# Editing a nanobody against phosphoglycerate mutase

Let us begin with an aspartate. It sat in a surface loop of our target, a phosphoglycerate mutase from Alphaproteobacteria, and several side chains of the starting nanobody converged on it.

Here is the target, possibly one domain of the full protein: MDMMLEQRVIAGHPIFLVRHGQTEWNVAARCQGQLDSDLTERGRAQADQVGVILKRLMADIPEWRDKVRLVSSPLGRTQETTRIINRHLDLPVTLDARLAEVSFGDWEGMTRAEIEAANPWLADHGPHGWQFHAPNGERYAGVRDRLLAFVAEVDRPTIAISHGMSGRILRAHYAGLDQETACRLPVPQDRVFRLSRAGVEEVA

And here is the starting binder: QVQLQESGGGLVQPGGSLRLSCAASGDIASILRIGWYRQSPGKQRELVATIFSNGDTGHVYSVKGRFTISRENAKNAWYLQMNSLKPEDTGVYYCHATLRRKPSSWGQGTQVTVSS

Folding the sequences together gives this model.
């Protein structure tokens, strides 16, 4: 009994998780973390597409129309993504720092090649999860804990605008996946993930 | 093999400006990135702005439009121009260098206090 209760921090209402649109640093393959870079034109189009998807979902879910919350990470790229999405939804927006991206500390803004130049051992690390070695960065469990604190406060259907790695961590929690598997999850910028007791499903 | 010395901190009123300087000596060619970090009271040190060897820069959202990071090649110095300062900008500001094939280097820090 206690093990089952400890394993289930799941909101009683669905969370519709969204990653911000493509940014200049996504194109440049720079590790973003909590530093800010602007959305590209493609990133703005991706945000608009997500807005269309979410408007359609609102039409199909009665509690969505009356009770839905729109919550965004406070980072610049997520706020701009939210602004574009909200052209379709016209909802009040709440900012929540618990939805912010993983801080990558000393490695923020650097490409993997630049980081490898400073840290040659990284050349032997695979392509996933290496960011959690960043000095002065956040660790997986710490980010998971702040995301779950957000989840514990969800009291209605909620649209959550967040990031790539933070999104992986939250989706992995809902899907019962470990850290290694979480770091391999795809992070599309034009899709919505529904998180619920049924697990994780991509909404087309 | 790279030493960093910050200067330019101090007490300033809200809305005021400061320019922090970071002078580097030693193996300058090994520097891949300079970052300015801030440690606010009771918080962990956070990266605020960065400049890369190619001149590209990055900032956290909270300082966008207020802080500018730059370099003066002739002096091997980097600057953080801080305008429109707010009480939440109070903290110790550190210069940090990411180095090729070497441990990174930190300056000793300079205090910035924004209060009336």
């Amino acid at each position: 009994m206690d093990m089952m209760l400890e394993q289930r921090v799941i909101a009683g209402h669905p969370i519709f998780l969204v990653r911000h649109g493509q940014t200049e640093w996504n194109v440049a393959a720079r590790c973003q973390g909590q530093l800010d870079s602007d959305l590209t034109e493609r990133g703005r189009a991706q945000a608009d597409q997500v807005g269309v998807i979410l408007k359609r979902l609102m039409a199909d879910i009665p509690e969505w129309r009356d009770k839905v919350r729109l919550v965004s990470s406070p980072l610049g790229r997520t706020q701009e993504t939210t602004r574009i999405i909200n052209r379709h939804l016209d909802l009040p927006v709440t900012l929540d720092a618990r939805l912010a991206e993983v801080s990558f500390g000393d490695w923020e803004g650097m490409t993997r090649a630049e980081i490898e130049a400073a840290n040659p051992w990284l050349a032997d690390h695979g392509p996933h999860g290496w960011q959690f070695h960043a000095p002065n960065g956040e660790r997986y469990a710490g980010v998971r804990d702040r995301l779950l604190a957000f989840v514990a406060e969800v009291d209605r259907p909620t649209i959550a605008i967040s990031h790539g790695m933070s999104g992986r961590i939250l989706r992995a929690h809902y899907a019962g996946l470990d850290q290694e598997t979480a770091c391999r999850l795809p992070v599309p910028q034009d899709r919505v993930f529904r998180l619920s007791r049924a697990g994780v499903e991509e909404v087309a | 093999q790279v030493q960093l010395q910050e200067s330019g901190g101090g007490l300033v009123q809200p809305g005021g400006s400061l320019r922090l300087s970071c002078a580097a000596s030693g193996d300058i060619a090994s520097i891949l990135r300079i970052g300015w970090y801030r440690q606010s009271p009771g918080k962990q040190r956070e990266l605020v702005a960065t400049i890369f060897s190619n001149g590209d820069t990055g900032h956290v959202y909270s300082v966008k439009g207020r802080f500018t990071i730059s370099r003066e090649n002739a002096k091997n110095a980097w600057y953080l121009q801080m305008n429109s300062l707010k009480p939440e900008d109070t903290g110790v500001y550190y210069c940090h260098a990411t180095l090729r094939r070497k441990p990174s280097s930190w300056g000793q820090g300079t205090q910035v206090t924004v209060s009336s």

Numbering runs sequentially along each chain, not by an antibody scheme. Every structure and every effect on binding that follows came from computation, not experiment.

That aspartate was the target's Asp106, met by the binder's Arg33, Tyr37 and His96. Nearby, the target offered greasy surfaces at Leu35 and Met110, and a helical patch around Ala117. A script chose the edits, and each candidate was built on the current lead and compared with it.

## Thr98Val and Arg101Ala

The predicted outcome of Thr98Val and Arg101Ala, both in CDR3, was improved engagement of the target. Valine rested on the target's Met110 as threonine had, but without a hydroxyl, which plausibly suited that nonpolar neighbor. Arg101 had hydrogen-bonded backbone to backbone with the target's Ala117; alanine kept that bond, added one to Ala118 and settled against Pro120. We cannot divide the credit, and both edits entered the current lead.

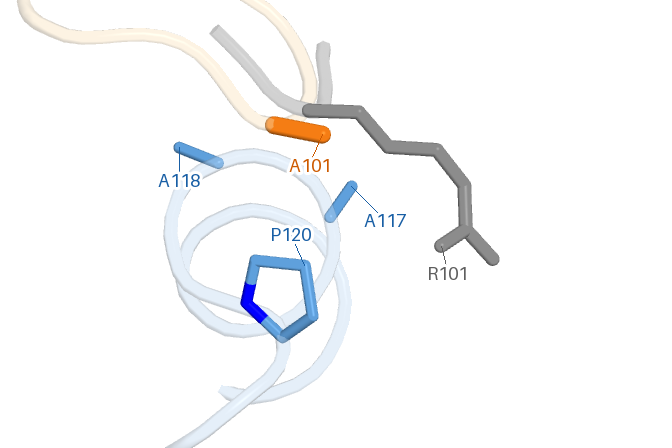
Arg101Ala beside target Ala117, Ala118 and Pro120, with the old side chain gray, the new one orange and the target's residues blue. Each close-up shows one of several predicted models, with close polar atoms joined by dashes; only those that persist from model to model count as bonds in the text.

## Ser104Arg

With Ser104Arg introduced in CDR3, predicted affinity fell. Serine had only grazed the target's Asp106, whereas arginine formed a salt bridge with it. That sounds attractive, but ordering a long side chain beside an already attended carboxylate may have cost more than it returned. Serine stayed.

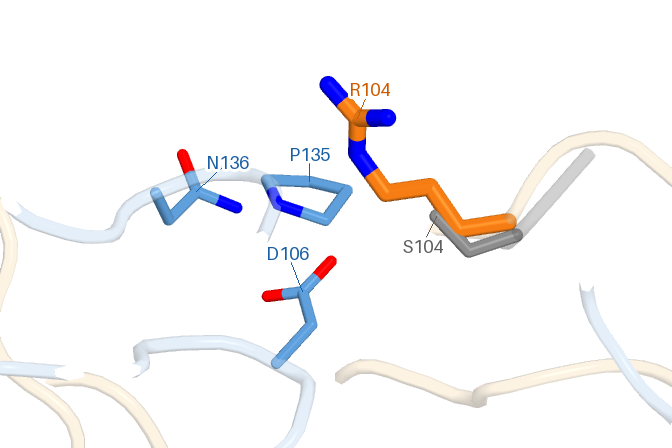
Ser104Arg with target Asp106, Pro135 and Asn136.

## Ala101Ile

The Ala101Ile candidate was predicted to bind far worse than the current lead. Isoleucine kept the contacts with the target's Ala117 and Pro120 but lost the backbone bond to Ala118. Perhaps branching so near the main chain hindered CDR3's close approach. Alanine remained.

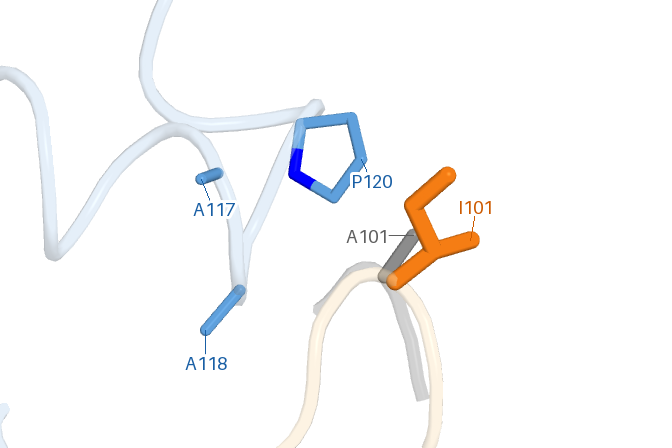
Ala101Ile with target Ala117, Ala118 and Pro120.

## Gly58Gln and Ala101Gly

For Gly58Gln in CDR2 with Ala101Gly, the computed strength of binding shrank sharply. Gly58 had skimmed the target's Trp25 and Leu35; glutamine lay against Leu35 and Asp36, bonding to the latter's backbone. But Gly101 lost alanine's backbone bonds and its Pro120 contact.

The whole binder shifted, too. Its Leu32 left the target's Ala117 and Ala118, and its Arg33 traded the backbone of Asp106 for that of Gly105. Glycine's flexibility may have loosened CDR3, though either edit could be responsible. Neither was kept.

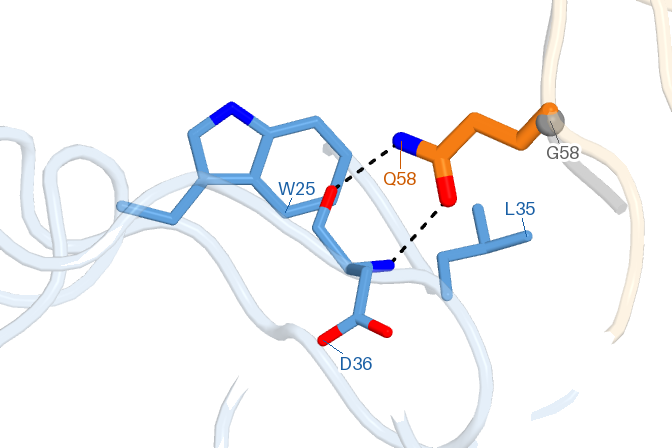
Gly58Gln with target Trp25, Leu35 and Asp36, the old binder laid onto the new pose.

## Ser104Met

For Ser104Met, predicted affinity declined. Methionine reached the target's Asp106 and Pro135, more than serine had managed, but the binder lost hydrogen bonds from His96 to Asp106 and from Ala101 to Ala118. Charged or neutral, a long side chain seemed unwelcome here, so serine stayed.

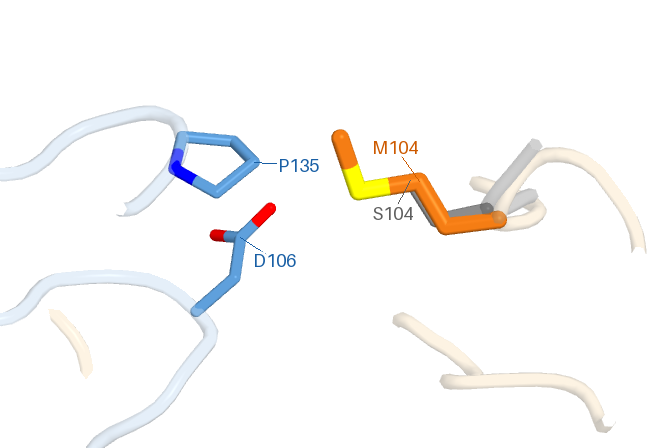
Ser104Met with target Asp106 and Pro135.

## Arg33Lys

The modelled outcome of Arg33Lys, in CDR1, was essentially no change in engagement. Lysine gave up arginine's packing against the target's Asp106, yet still bonded to the backbone of Asp106 and Glu108 and leaned on Met110. Either long, positive donor apparently served. The current lead retained arginine.

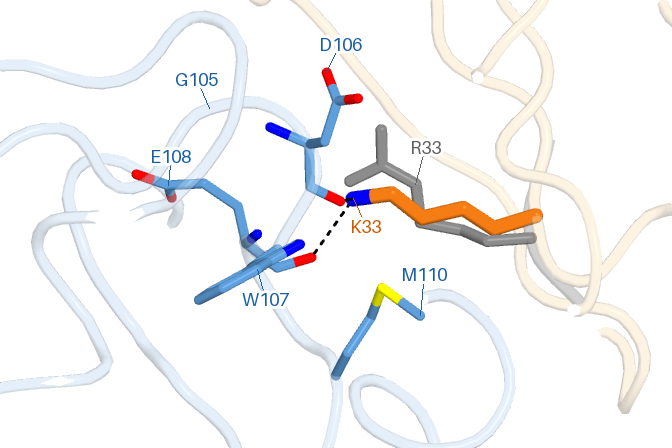
Arg33Lys with target Gly105, Asp106, Trp107, Glu108 and Met110.

## Leu32Arg and His96Tyr

With Leu32Arg in CDR1 and His96Tyr in CDR3, predicted affinity fell steeply. Leucine had covered the target's Ala117 and Ala118, and histidine had bonded to Asp106. The candidate could not be placed reliably, so we have no new contacts to read. A charge on the alanine patch or a larger ring at the aspartate might each have hurt. Both edits were dropped.

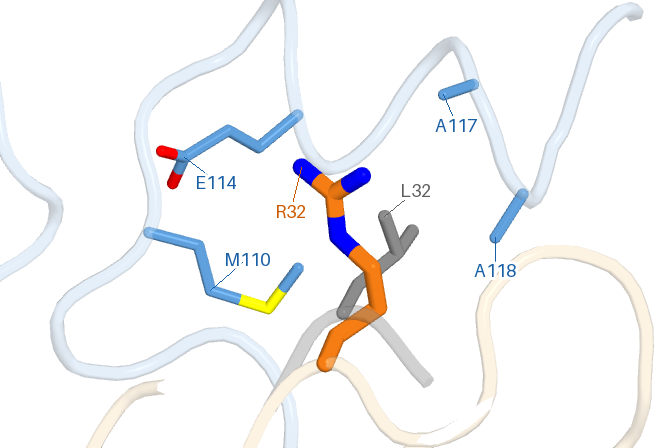
Leu32Arg with target Met110, Glu114, Ala117 and Ala118.

## His96Arg and Leu99Trp

The candidate carrying His96Arg and Leu99Trp, both in CDR3, was computed to bind far worse. Larger residues replaced the histidine at the target's Asp106 and a leucine that brushed Ala118, and again no trustworthy pose emerged. This suggested that His96 was hard to replace, although each replacement had come with another edit. The current lead stood.

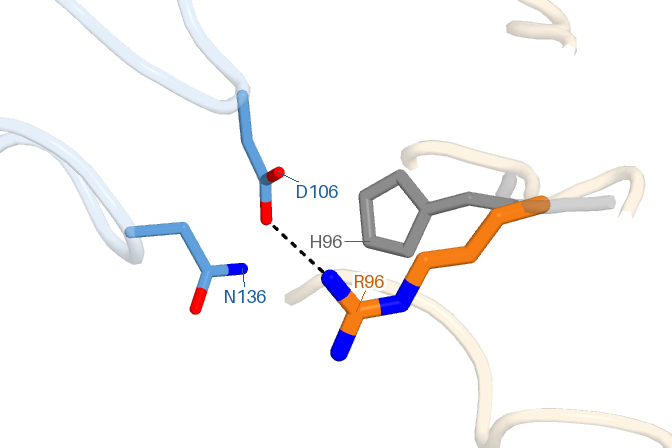
His96Arg with target Asp106 and Asn136.

## Thr50Val

For Thr50Val, in CDR2, the predicted strength of binding grew. Both residues pressed on the target's Leu35, but valine offered a methyl in place of a hydroxyl, presumably a better match for leucine. The binder's Leu32 also gained contact with Met110, and its Arg33 a bond to the Gly105 backbone. This became the current lead.

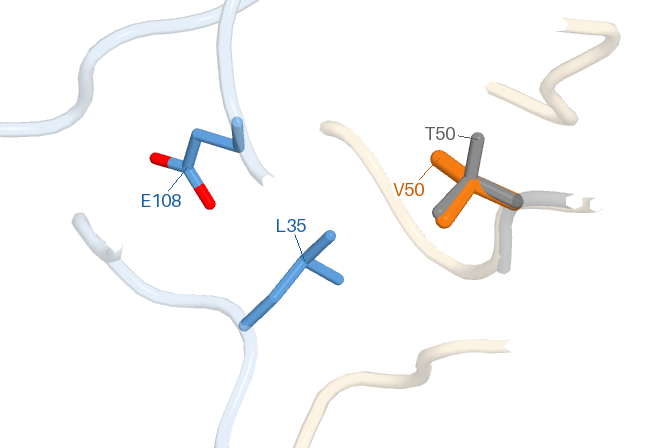
Thr50Val with target Leu35 and Glu108.

## Thr57Ile and Leu99Tyr

For Thr57Ile in CDR2 with Leu99Tyr, computed affinity declined. Before and after, these positions only skirted the target's Trp25 and Ala118, respectively. Elsewhere, the binder's Asp56 gained a salt bridge to the target's Arg30, while its Tyr37 lost a bond to the Asp106 backbone and His96 lost its bond to that residue. The contacts gave no clear explanation, and neither edit was retained.

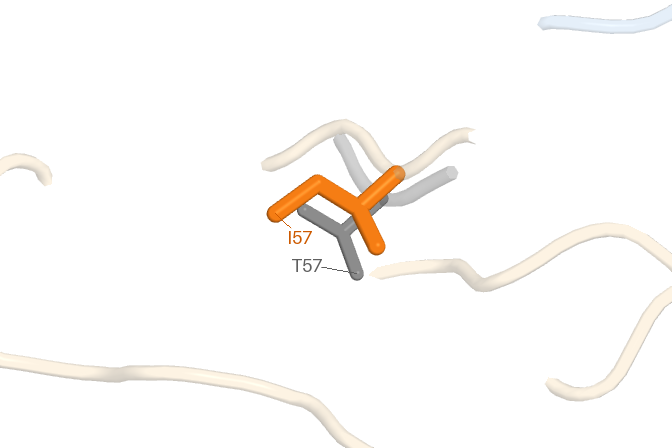
Thr57Ile, with no target residue close enough to be drawn.

## Phe52Ser and Leu99Val

The predicted outcome of Phe52Ser in CDR2 with Leu99Val was better engagement. Phenylalanine had lain on the target's Gly109 and Met110; serine only lightly met Arg30 and Gly109. Valine, like leucine, hardly reached Ala118. The binder's Asp56 now both packed against and salt-bridged Arg30, while Tyr37 and His96 lost the same bonds as in the previous candidate.

Notice that similar exchanges accompanied opposite outcomes, so the bridge alone was no explanation. Smaller side chains may have let the loops settle better. Both edits joined the current lead.

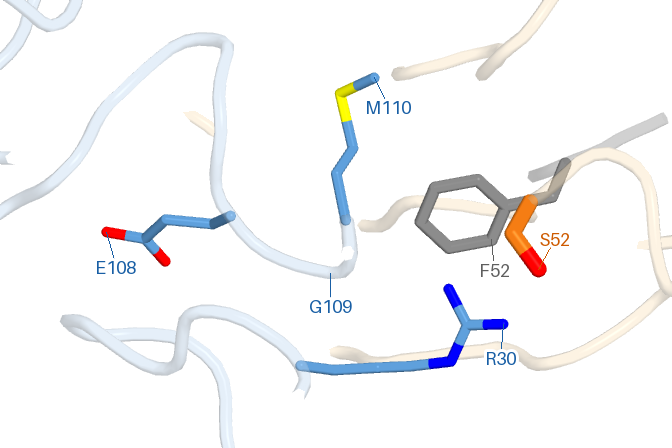
Phe52Ser with target Arg30, Glu108, Gly109 and Met110.

## Ser52Tyr and Thr57Ala

With Ser52Tyr and Thr57Ala introduced, modelled affinity dropped heavily. Tyrosine covered the target's Gly109 and Met110 and bonded to the backbone of Glu108 and Gly109, far exceeding serine's light touch. However, Ala57 lost threonine's faint contact with Trp25, and the binder's Asp56 let go of Arg30. Restoring a ring may have displaced CDR2, though we cannot exclude the alanine. Neither edit survived.

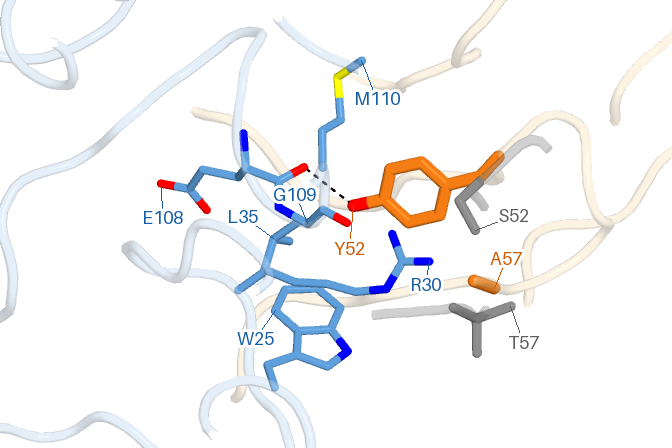
Ser52Tyr and Thr57Ala with target Trp25, Arg30, Leu35, Glu108, Gly109 and Met110.

## Arg33Tyr and Asp56Leu

The Arg33Tyr and Asp56Leu candidate was predicted to bind far worse. Arginine had bonded to the target's backbone at Gly105, Asp106 and Glu108, and aspartate had paired with Arg30. Without those charges, no dependable pose was found, plausibly because two polar anchors had gone together. The current lead kept both originals.

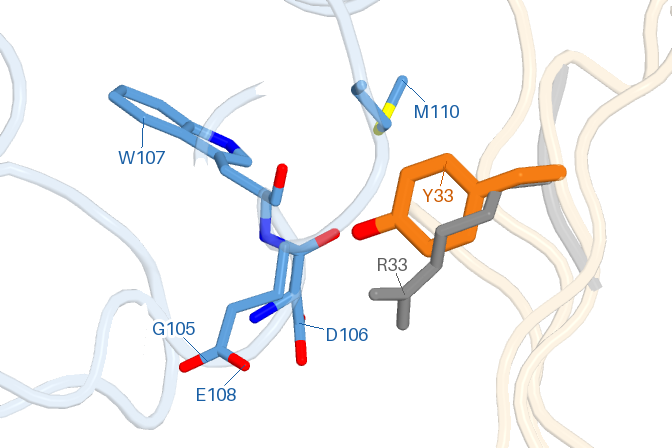
Arg33Tyr with target Gly105, Asp106, Trp107, Glu108 and Met110, the variant laid onto the earlier design's pose.

## Arg33Lys and Val50Thr

For Arg33Lys with Val50Thr, the expected strength of binding shrank. Lysine held the target's Asp106 and Glu108 backbone but missed Gly105, while threonine returned a hydroxyl to the contact with Leu35. Lysine alone had been neutral and valine alone had helped, so suspicion fell mainly on the threonine. Both were discarded.

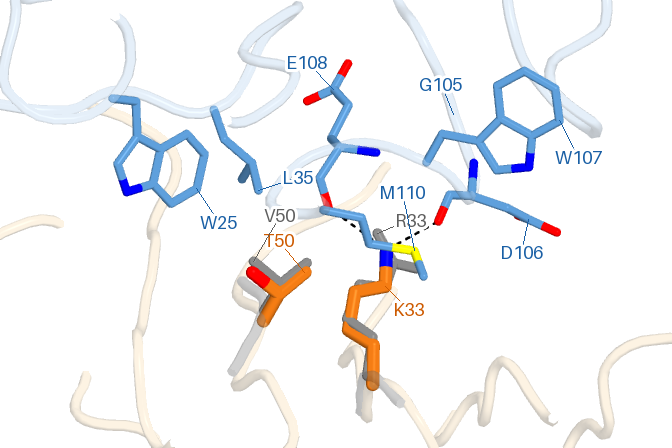
Arg33Lys and Val50Thr with target Trp25, Leu35, Gly105, Asp106, Trp107, Glu108 and Met110.

## Arg33His and His59Tyr

For Arg33His with His59Tyr in CDR2, predicted affinity declined. Histidine lay on the target's Gly109 and Met110 and kept the Glu108 backbone bond, but lost those to Gly105 and Asp106, probably for lack of reach. Tyr59 preserved the main-chain bond to the target's Asp36, with which the binder's Lys64 gained a salt bridge. The current lead was unchanged.

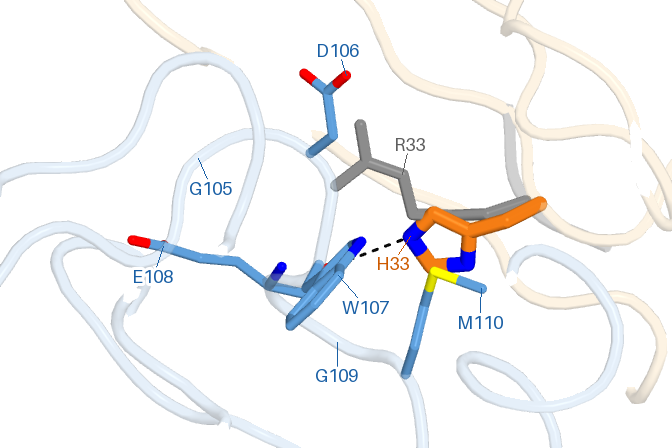
Arg33His with target Gly105, Asp106, Trp107, Glu108, Gly109 and Met110.

## The final design

The best design overall combined Thr50Val, Phe52Ser, Thr98Val, Leu99Val and Arg101Ala. It was predicted to bind far better than the start, with a confidently modelled interface.

Here is its sequence: QVQLQESGGGLVQPGGSLRLSCAASGDIASILRIGWYRQSPGKQRELVAVISSNGDTGHVYSVKGRFTISRENAKNAWYLQMNSLKPEDTGVYYCHAVVRAKPSSWGQGTQVTVSS

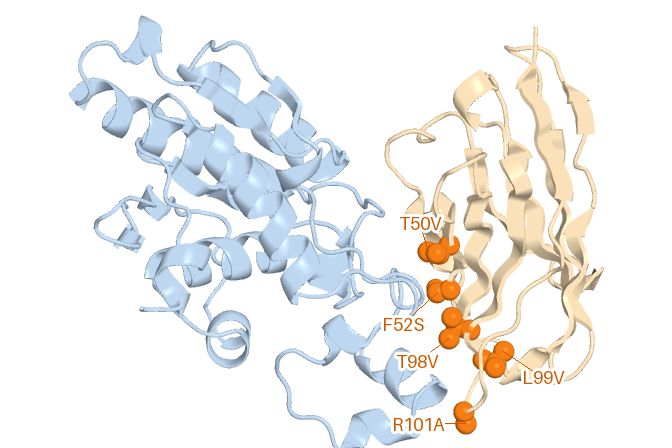
The whole final complex, target pale blue and binder pale orange, with side chains that differ from the start as orange spheres.

## What this target wants

At the target's Asp106 loop, the predictions favored a long, positive donor at binder position 33, supported by Tyr37 and His96. They favored nonpolar cover nearby: Val50 on the target's Leu35, Leu32 on Ala117 and Ala118, and, less certainly, Val98 on Met110. Alanine suited position 101, where the backbone did the hydrogen bonding.

Around the edge, the binder's Asn54 and Asp56 met the target's Arg30, His59 met the Asp36 backbone, and Lys64 paired with Asp38. Small residues at binder positions 52 and 99 were favored as a pair.

The predictions discouraged long side chains at binder position 104 and isoleucine at 101. On the weaker evidence of paired edits, they also discouraged glycine at 101, rings at 33, 52 or 99, and replacing Leu32, Asp56 or His96. Extra contacts at an edited position often came with worse predicted binding, so look at what the rest of the interface gives up.